A tyrosine near the end of the target chain is the landmark of this site, lying where the first and third helices of a 92-residue minibinder both reach it. The target is the Mn-dependent transcriptional regulator of Clostridioides difficile. Every structure and outcome here comes from computation, not from an assay.

Target sequence: MHSLFLEENYLEAIYIVSLRKKDVRNVDITKEMKIAKSSVAAAIQRLVERGYITYEEDKIVRFTQSGLKIAKKIYRKHVFLAKILKHIGVDEETAEKEACKIEHIISDDSFEKINNYFKKEIHTLNL

Starting binder: HMTEAKEAMKALKEIAKKARKMSKKELKEVKKEGGEDAEELIDKYKDLIKFFKKIIKIIKLLLKGKVSEKKAAKVVKLLLKDIVKALALINN

Predicted starting complex, target first:
């Protein structure tokens, strides 16, 4: 149960770091997630084994095509869920934390249903 | 639109079912570990399990019944907000 969701957390963190840094390294992930260095090192090895990232002698974490697809999907769920929660009156700190919980348990189909429902309201407000 | 509201309610039901599972798992871990705060945490997770069960039941009834578009919109927002508030009590 925790192993798949933990991997999605790592993939999302790697993706978030990649938006602000060209070369993603273990230390960047450690700082982003505020977890032990040994935990990050172990997770990197598992993600390589699963074919989601590469980790070569240059020690740069790079997405495979499949890993990037998963990371972008989880990140998209996070961004839109947090927006929806803020829109309905949830404070920003709670919206971010709870979007993070929902993004890993919600099916793609259920996410789209919620997103489609709120999309009209949020889009109108952004205009 | 009413169809989109019903689909959103189905999605909220799925979230509530999974949140109930999370709460049951946490209750099991608290009982296993024990500790100084165990009684308080046990009561909290028991209340969360009951809360999510109630949310699931409410959504089931709403999906079976006739709901106006205006009422459905209000209910979707209220249910999502309540689910999020309860989720904040899980894990730390």
């Amino acid at each position: 149960m925790h192993s798949l969701f933990l991997e999605e957390n790592y993939l999302e963190a790697i993706y978030i770091v990649s938006l602000r840094k060209k070369d993603v390294r273990n230390v960047d992930i450690t700082k982003e997630m505020k977890i032990a260095k040994s935990s990050v090192a172990a997770a990197i090895q598992r993600l390589v084994e699963r074919g989601y990232i590469t980790y070569e002698e240059d020690k740069i974490v790079r997405f495979t095509q499949s890993g990037l697809k998963i990371a972008k999907k989880i990140y998209r769920k996070h961004v839109f869920l947090a927006k929806i929660l803020k829109h309905i009156g949830v404070d920003e700190e709670t919206a971010e934390k709870e979007a993070c919980k929902i993004e890993h348990i919600i099916s793609d189909d259920s996410f789209e249903k919620i997103n489609n429902y709120f999309k009209k309201e949020i889009h109108t407000l952004n205009l | 639109h009413m169809t989109e509201a019903k689909e959103a309610m189905k999605a909220l039901k799925e979230i509530a079912k999974k949140a109930r599972k999370m709460s049951k798992k946490e209750l099991k871990e608290v009982k296993k570990e024990g500790g100084e705060d165990a009684e308080e945490l046990i009561d909290k997770y028991k209340d969360l399990i009951k809360f999510f069960k109630k949310i699931i039941k409410i959504i089931k009834l709403l999906l079976k019944g006739k709901v106006s578009e205006k009422k459905a919109a209000k209910v979707v927002k209220l249910l999502l907000k309540d689910i999020v508030k309860a989720l904040a009590l899980i894990n730390n």

Binder helix 1 runs from that tyrosine, target Y117, past target K113 and S110 to I105. Helix 3 covers the target's hydrophobic F118, I88, L85 and I102 and reaches E98 and K101. Each round mutates the template, meaning the best design so far, and is judged against it.

Round 1. Binder E4, in helix 1, only grazes target Y117. What does E4M do?

Prediction: The mutant is far less likely to bind, by the model, and E4 stays. No reliable bound arrangement emerges. Methionine removes a negative charge, but the faint original contact does not explain so large a loss.

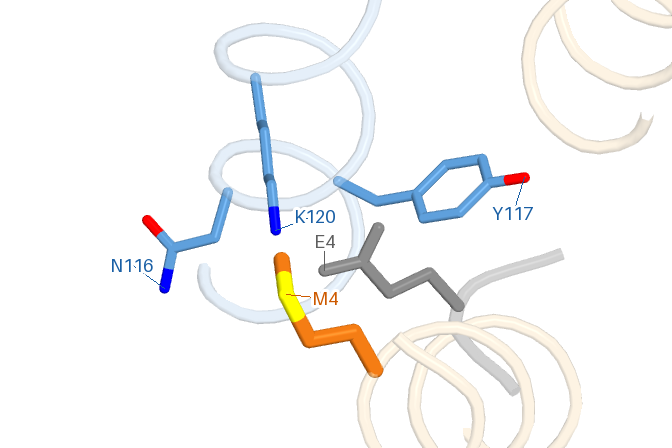
E4M beside target N116, Y117 and K120, with the old side chain gray, the new one orange and target residues blue. In every panel, a dashed line is a polar contact in that particular model; some don't hold up in repeat predictions, and the text doesn't count them.

Round 2. Binder A5, in helix 1, rests on target Y117, while K77, in helix 3, lies against target F118 and forms a salt bridge with E121. How do A5G and K77R fare together?

Prediction: The pair is predicted to impair binding severely, leaving the binder's placement uncertain. Glycine may loosen the helix, or arginine may fit poorly despite keeping the charge. The two effects cannot be separated.

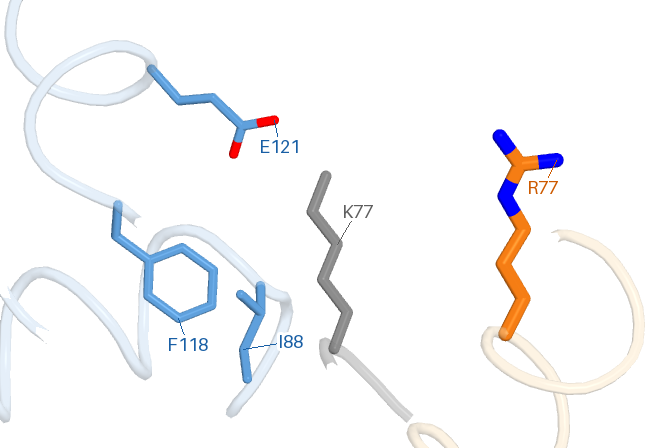
K77R, overlaid on the template's pose, with target I88, F118 and E121.

Round 3. Near the end of helix 3, binder A88 sits against target E98 and makes a backbone hydrogen bond to it. What follows from A88W?

Prediction: This is a much poorer predicted binder. The tryptophan keeps the hydrogen bond and meets target T94, K97 and E98, so lost contacts are not the explanation. A large aromatic ring may simply be ill suited to this polar, charged surface.

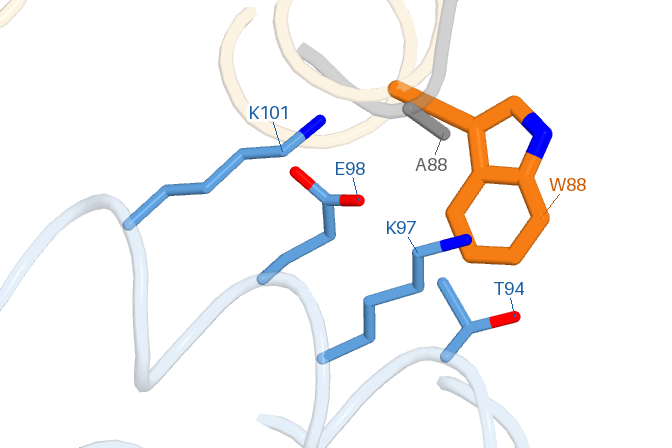
A88W with target T94, K97, E98 and K101.

Round 4. Binder E7, in helix 1, lies along target K113 and forms a salt bridge with it. What is the effect of E7R?

Prediction: The mutation is predicted to be very damaging, and the model cannot place the binder with confidence. A long, positive side chain beside the target's lysine could bring both repulsion and crowding.

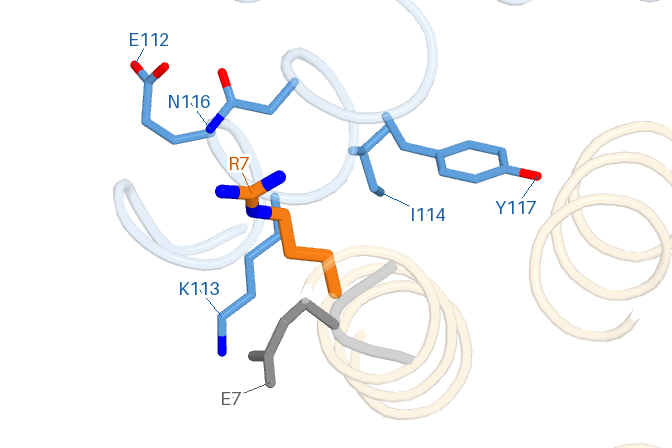
E7R, overlaid on the template's pose, near target E112, K113 and Y117.

Round 5. The template still pairs its E7 with target K113. How does E7Y, which brings a neutral aromatic ring, compare?

Prediction: Binding becomes far less likely, by the model, again with no dependable complex. Tyrosine is uncharged, so repulsion cannot account for both results at this position. Bulk, which it shares with arginine, is a plausible common cause.

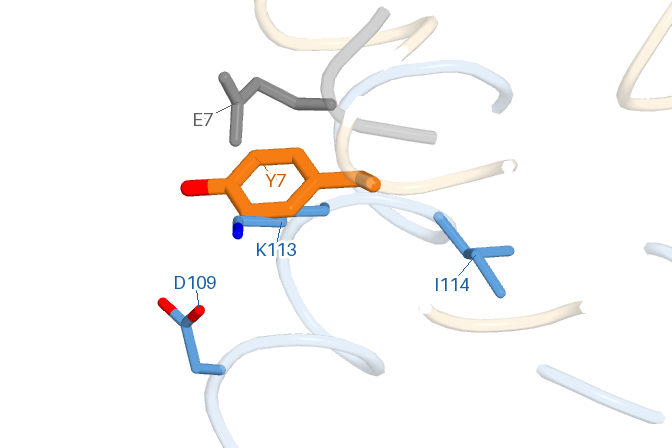
E7Y, overlaid on the template's pose, near target D109, K113 and I114.

Round 6. In helix 1, binder E14 hydrogen-bonds to target S107 and S110, and binder K25 touches target M1. What happens with E14M and K25G?

Prediction: A far poorer predicted binder results, with no clear placement on the target. Methionine cannot reproduce the carboxylate's bonds to the serines, and glycine may fray the helix. Either or both could be responsible.

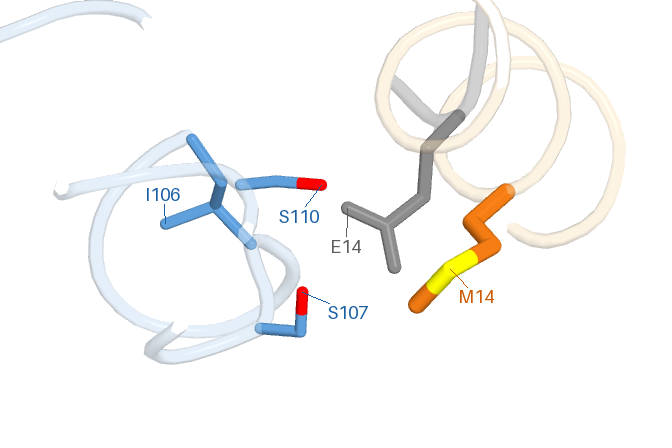
E14M, overlaid on the template's pose, with target I106, S107 and S110.

Round 7. Binder V76, in helix 3, nestles against the rings of target Y117 and F118. What does V76W do there?

Prediction: It is predicted to impair binding greatly, and the complex becomes uncertain. Aromatic rings often pack well together, but a space that suits valine probably cannot hold tryptophan.

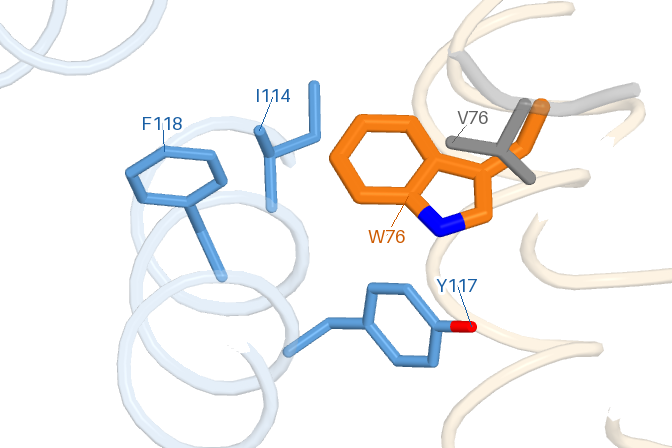
V76W with target I114, Y117 and F118.

Round 8. A turn earlier in helix 3, binder A73 makes only glancing contact with target Y117. How does A73V fare?

Prediction: The design is less likely to bind, by the model, though the drop is milder than the earlier ones. Valine merely brushes target Y117 and E121. It gains no real packing, and its lower preference for helices may be the cost.

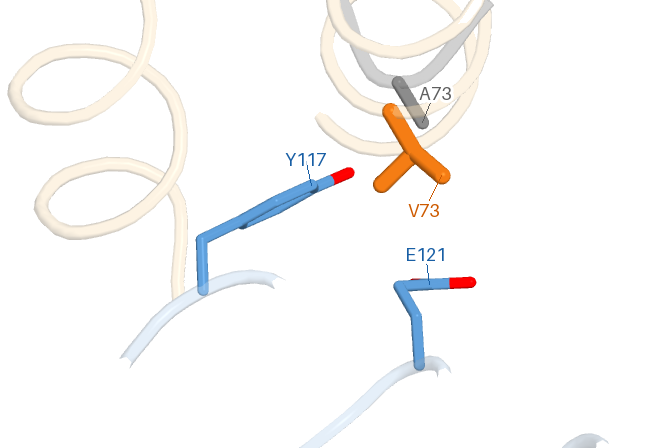
A73V with target Y117 and E121.

Round 9. Binder A5 rests on target Y117, and binder V84, in helix 3, contacts target L85 and E98. What comes of A5M with V84N?

Prediction: The combination is predicted to be highly damaging and yields no trustworthy arrangement. Asparagine would put a polar amide against the target's leucine, while methionine may crowd the tyrosine. Neither can be blamed alone.

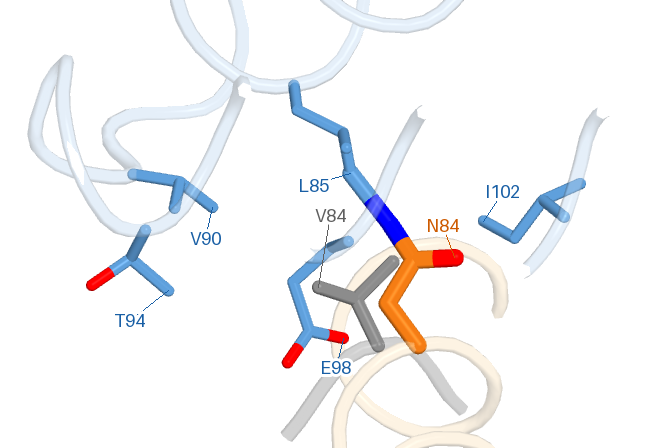
V84N with target L85, V90, T94, E98 and I102.

Round 10. Binder A8, in helix 1, also lies against target Y117, and binder K77 still meets target F118 and E121. What do A8I and K77N do?

Prediction: Together they make binding much less likely, by the model, which finds no convincing placement. Isoleucine may be too large beside the tyrosine, and the short, neutral asparagine cannot form lysine's salt bridge. Their shares are unknown, and the starting design remains the template.

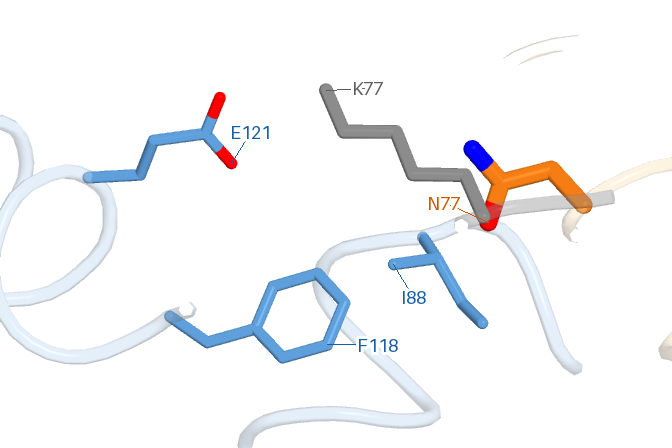
K77N, overlaid on the template's pose, with target I88, F118 and E121.

Round 11. Binder I15, in helix 1, makes a hydrophobic contact with target I106. What is the effect of I15T?

Prediction: This is a better predicted binder, and I15T enters the template. Threonine only skims target I102, I106 and S110. Elsewhere, binder L12 now meets target I114 and binder M22 meets target F5, while binder I90 loses its backbone hydrogen bond to target K101. The smaller side chain may let helix 1 settle more favorably along the target.

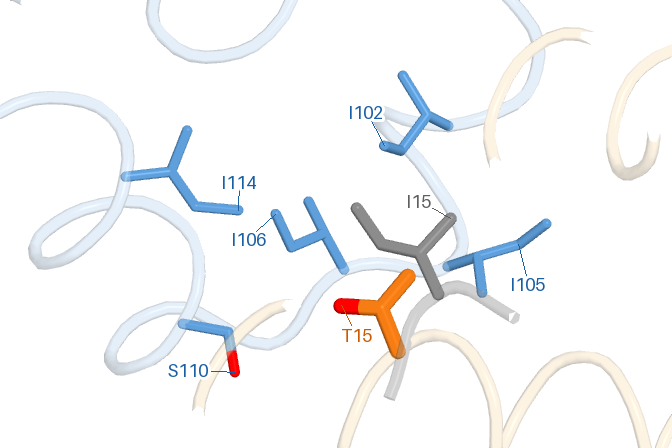
I15T with target I102, I105, I106, S110 and I114.

Round 12. In the new template, binder E4 still just reaches target Y117. How does E4L fare?

Prediction: The mutation is predicted to be tolerated, with no clear gain, so it is not kept. Leucine lies against target Y117 and K120, but packing at this edge seems to add little. The contacts do not explain the contrast with E4M, which was made on a different template.

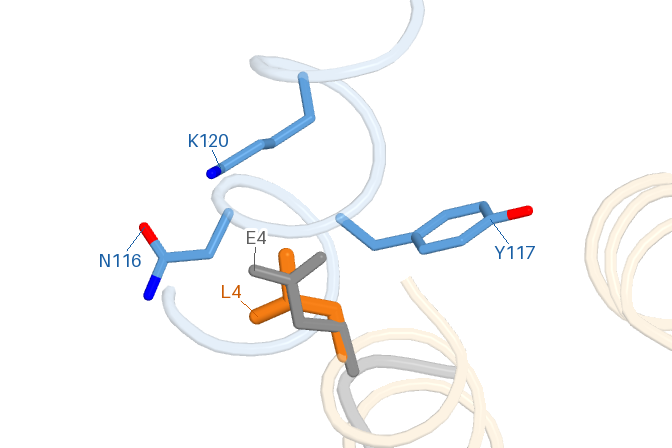
E4L with target N116, Y117 and K120.

Round 13. Binder K85, in helix 3, is in marginal contact with target E98. What does K85A change?

Prediction: Binding is about as likely as before, by the model, and the template keeps K85. Alanine has the same faint contact, suggesting that the lysine contributes little despite the opposite charge nearby.

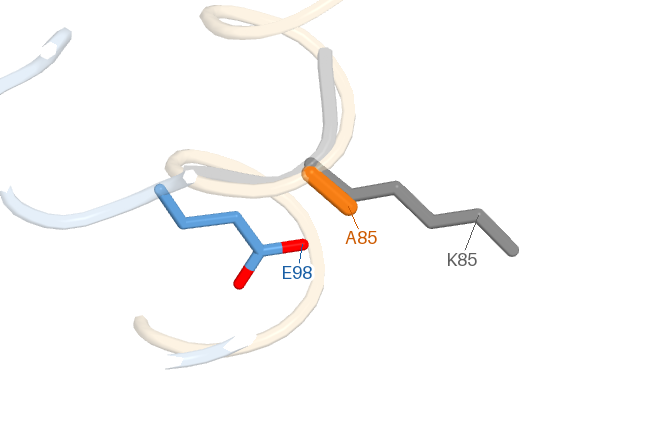
K85A with target E98.

Round 14. Binder L12, in helix 1, contacts target I114, and binder L80, in helix 3, sits among target L85, I88 and F118. What follows from L12P and L80F?

Prediction: The pair is predicted to impair binding heavily, and no reliable complex is found. Proline lacks the backbone amide hydrogen needed within a helix, making it a natural suspect. Phenylalanine could also overfill the leucine's space, so the cause stays open.

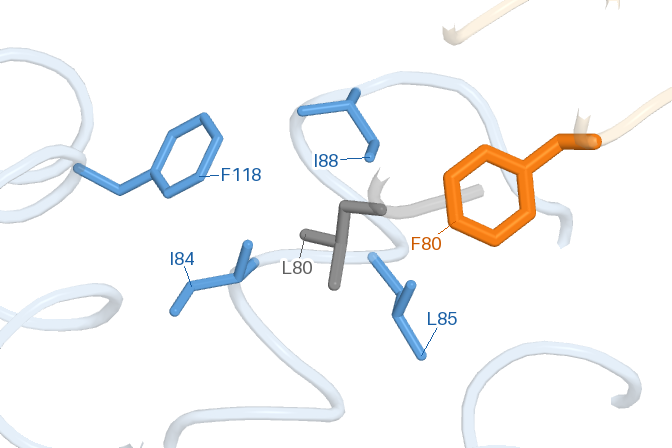
L80F, overlaid on the template's pose, with target I84, L85, I88 and F118.

Round 15. Binder E7 holds its salt bridge to target K113, and binder V84 touches target L85 and E98. How do E7S and V84F fare together?

Prediction: They are predicted to be tolerated, leaving the design about level with the template, and neither is adopted. Serine hardly reaches target K113, while phenylalanine meets target L81, L85 and I102. Binder L80 shifts from target L85 to I84, binder A88 gains packing against target E98 and K101, and binder K18 loses its packing against target I105. The salt bridge appears dispensable in this pairing, although a gain from one mutation could mask a loss from the other.

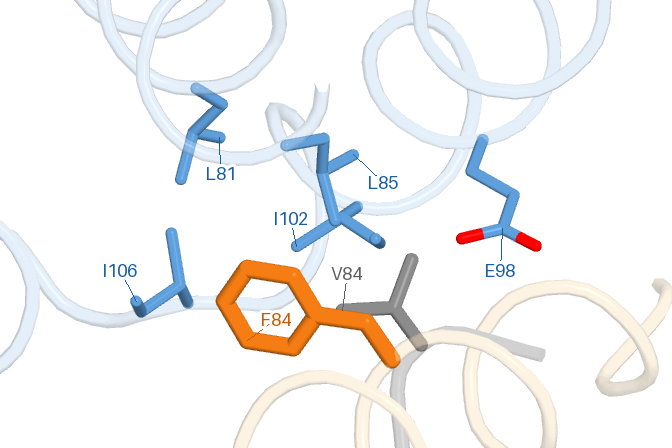
V84F with target L81, L85, E98, I102 and I106.

Round 16. Binder A11, in helix 1, fits against target S110, K113 and I114. What does A11L do?

Prediction: The result is a far poorer predicted binder with no well-defined position on the target, so A11 stays. The helices probably approach too closely here for leucine, which would push them apart.

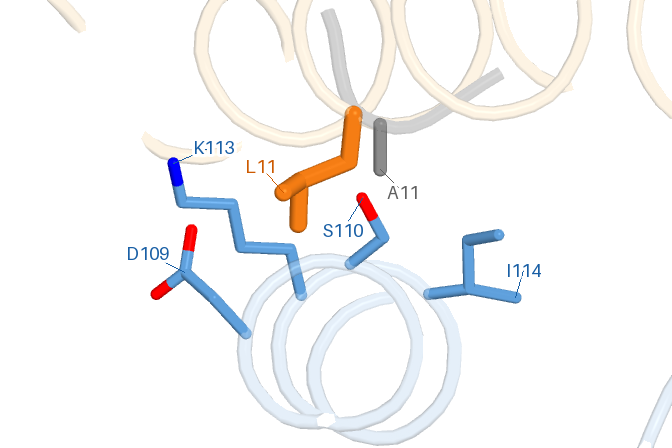
A11L, overlaid on the template's pose, with target D109, S110, K113 and I114.

Round 17. In helix 3, binder V84 contacts target L85 and E98, and binder L87 contacts target I102 and I105. What comes of V84A with L87I?

Prediction: The pair is predicted to be advantageous, and both mutations join the template. Alanine keeps target L85 and E98 and adds I102, while isoleucine keeps target I102 and I105 and adds K101. A smaller residue with a reshaped neighbor may let helix 3 sit closer, but neither mutation can be credited separately.

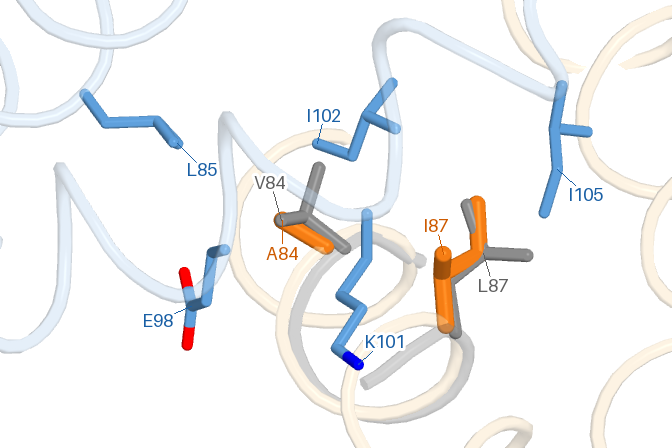
V84A and L87I with target L85, E98, K101, I102 and I105.

The best design overall carries I15T, V84A and L87I. By the model, it is far more likely to bind than the starting design, and its interface is predicted with confidence.

Final binder: HMTEAKEAMKALKETAKKARKMSKKELKEVKKEGGEDAEELIDKYKDLIKFFKKIIKIIKLLLKGKVSEKKAAKVVKLLLKDIAKAIALINN

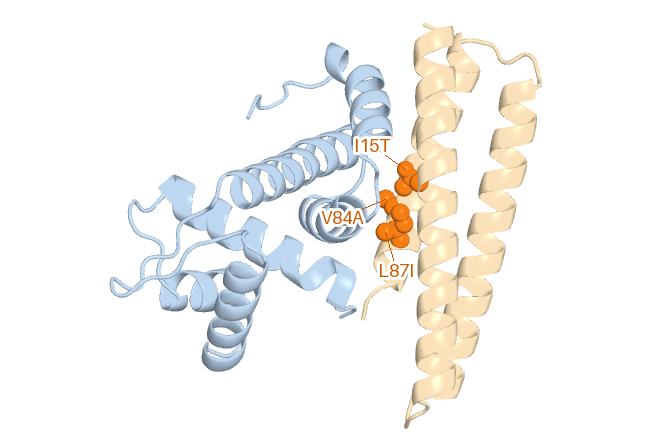
The final complex, with the target pale blue, the binder pale orange and the side chains that differ from the start as orange spheres.

For this target, the predictions favor two helices that present compact side chains. On binder helix 1, that means alanines at 5 and 8 against target Y117, alanine at 11 against target S110, K113 and I114, and leucine at 12 against target I114. Threonine is preferred to isoleucine at 15, beside target I106. Binder E14 supplies hydrogen bonds to target S107 and S110. Binder E7 pairs with target K113, though serine is tolerated there alongside V84F.

On helix 3, the favored design sets V76 against target Y117 and F118, and L80 among target L85, I88 and F118, with binder K77 and K81 flanking target I88. Binder A84 and I87 together cover the patch around target I102, and binder A88 stays small beside target E98. Position 84 accepts nonpolar residues of quite different sizes in the combinations tried.

The predictions argue against added bulk at binder positions 7, 11, 73, 76 and 88. Glycine or proline in helix 1 and a polar residue at 84 also look risky, though that evidence comes only from paired mutations. Extra contacts at the edges of the site do not by themselves improve predicted binding.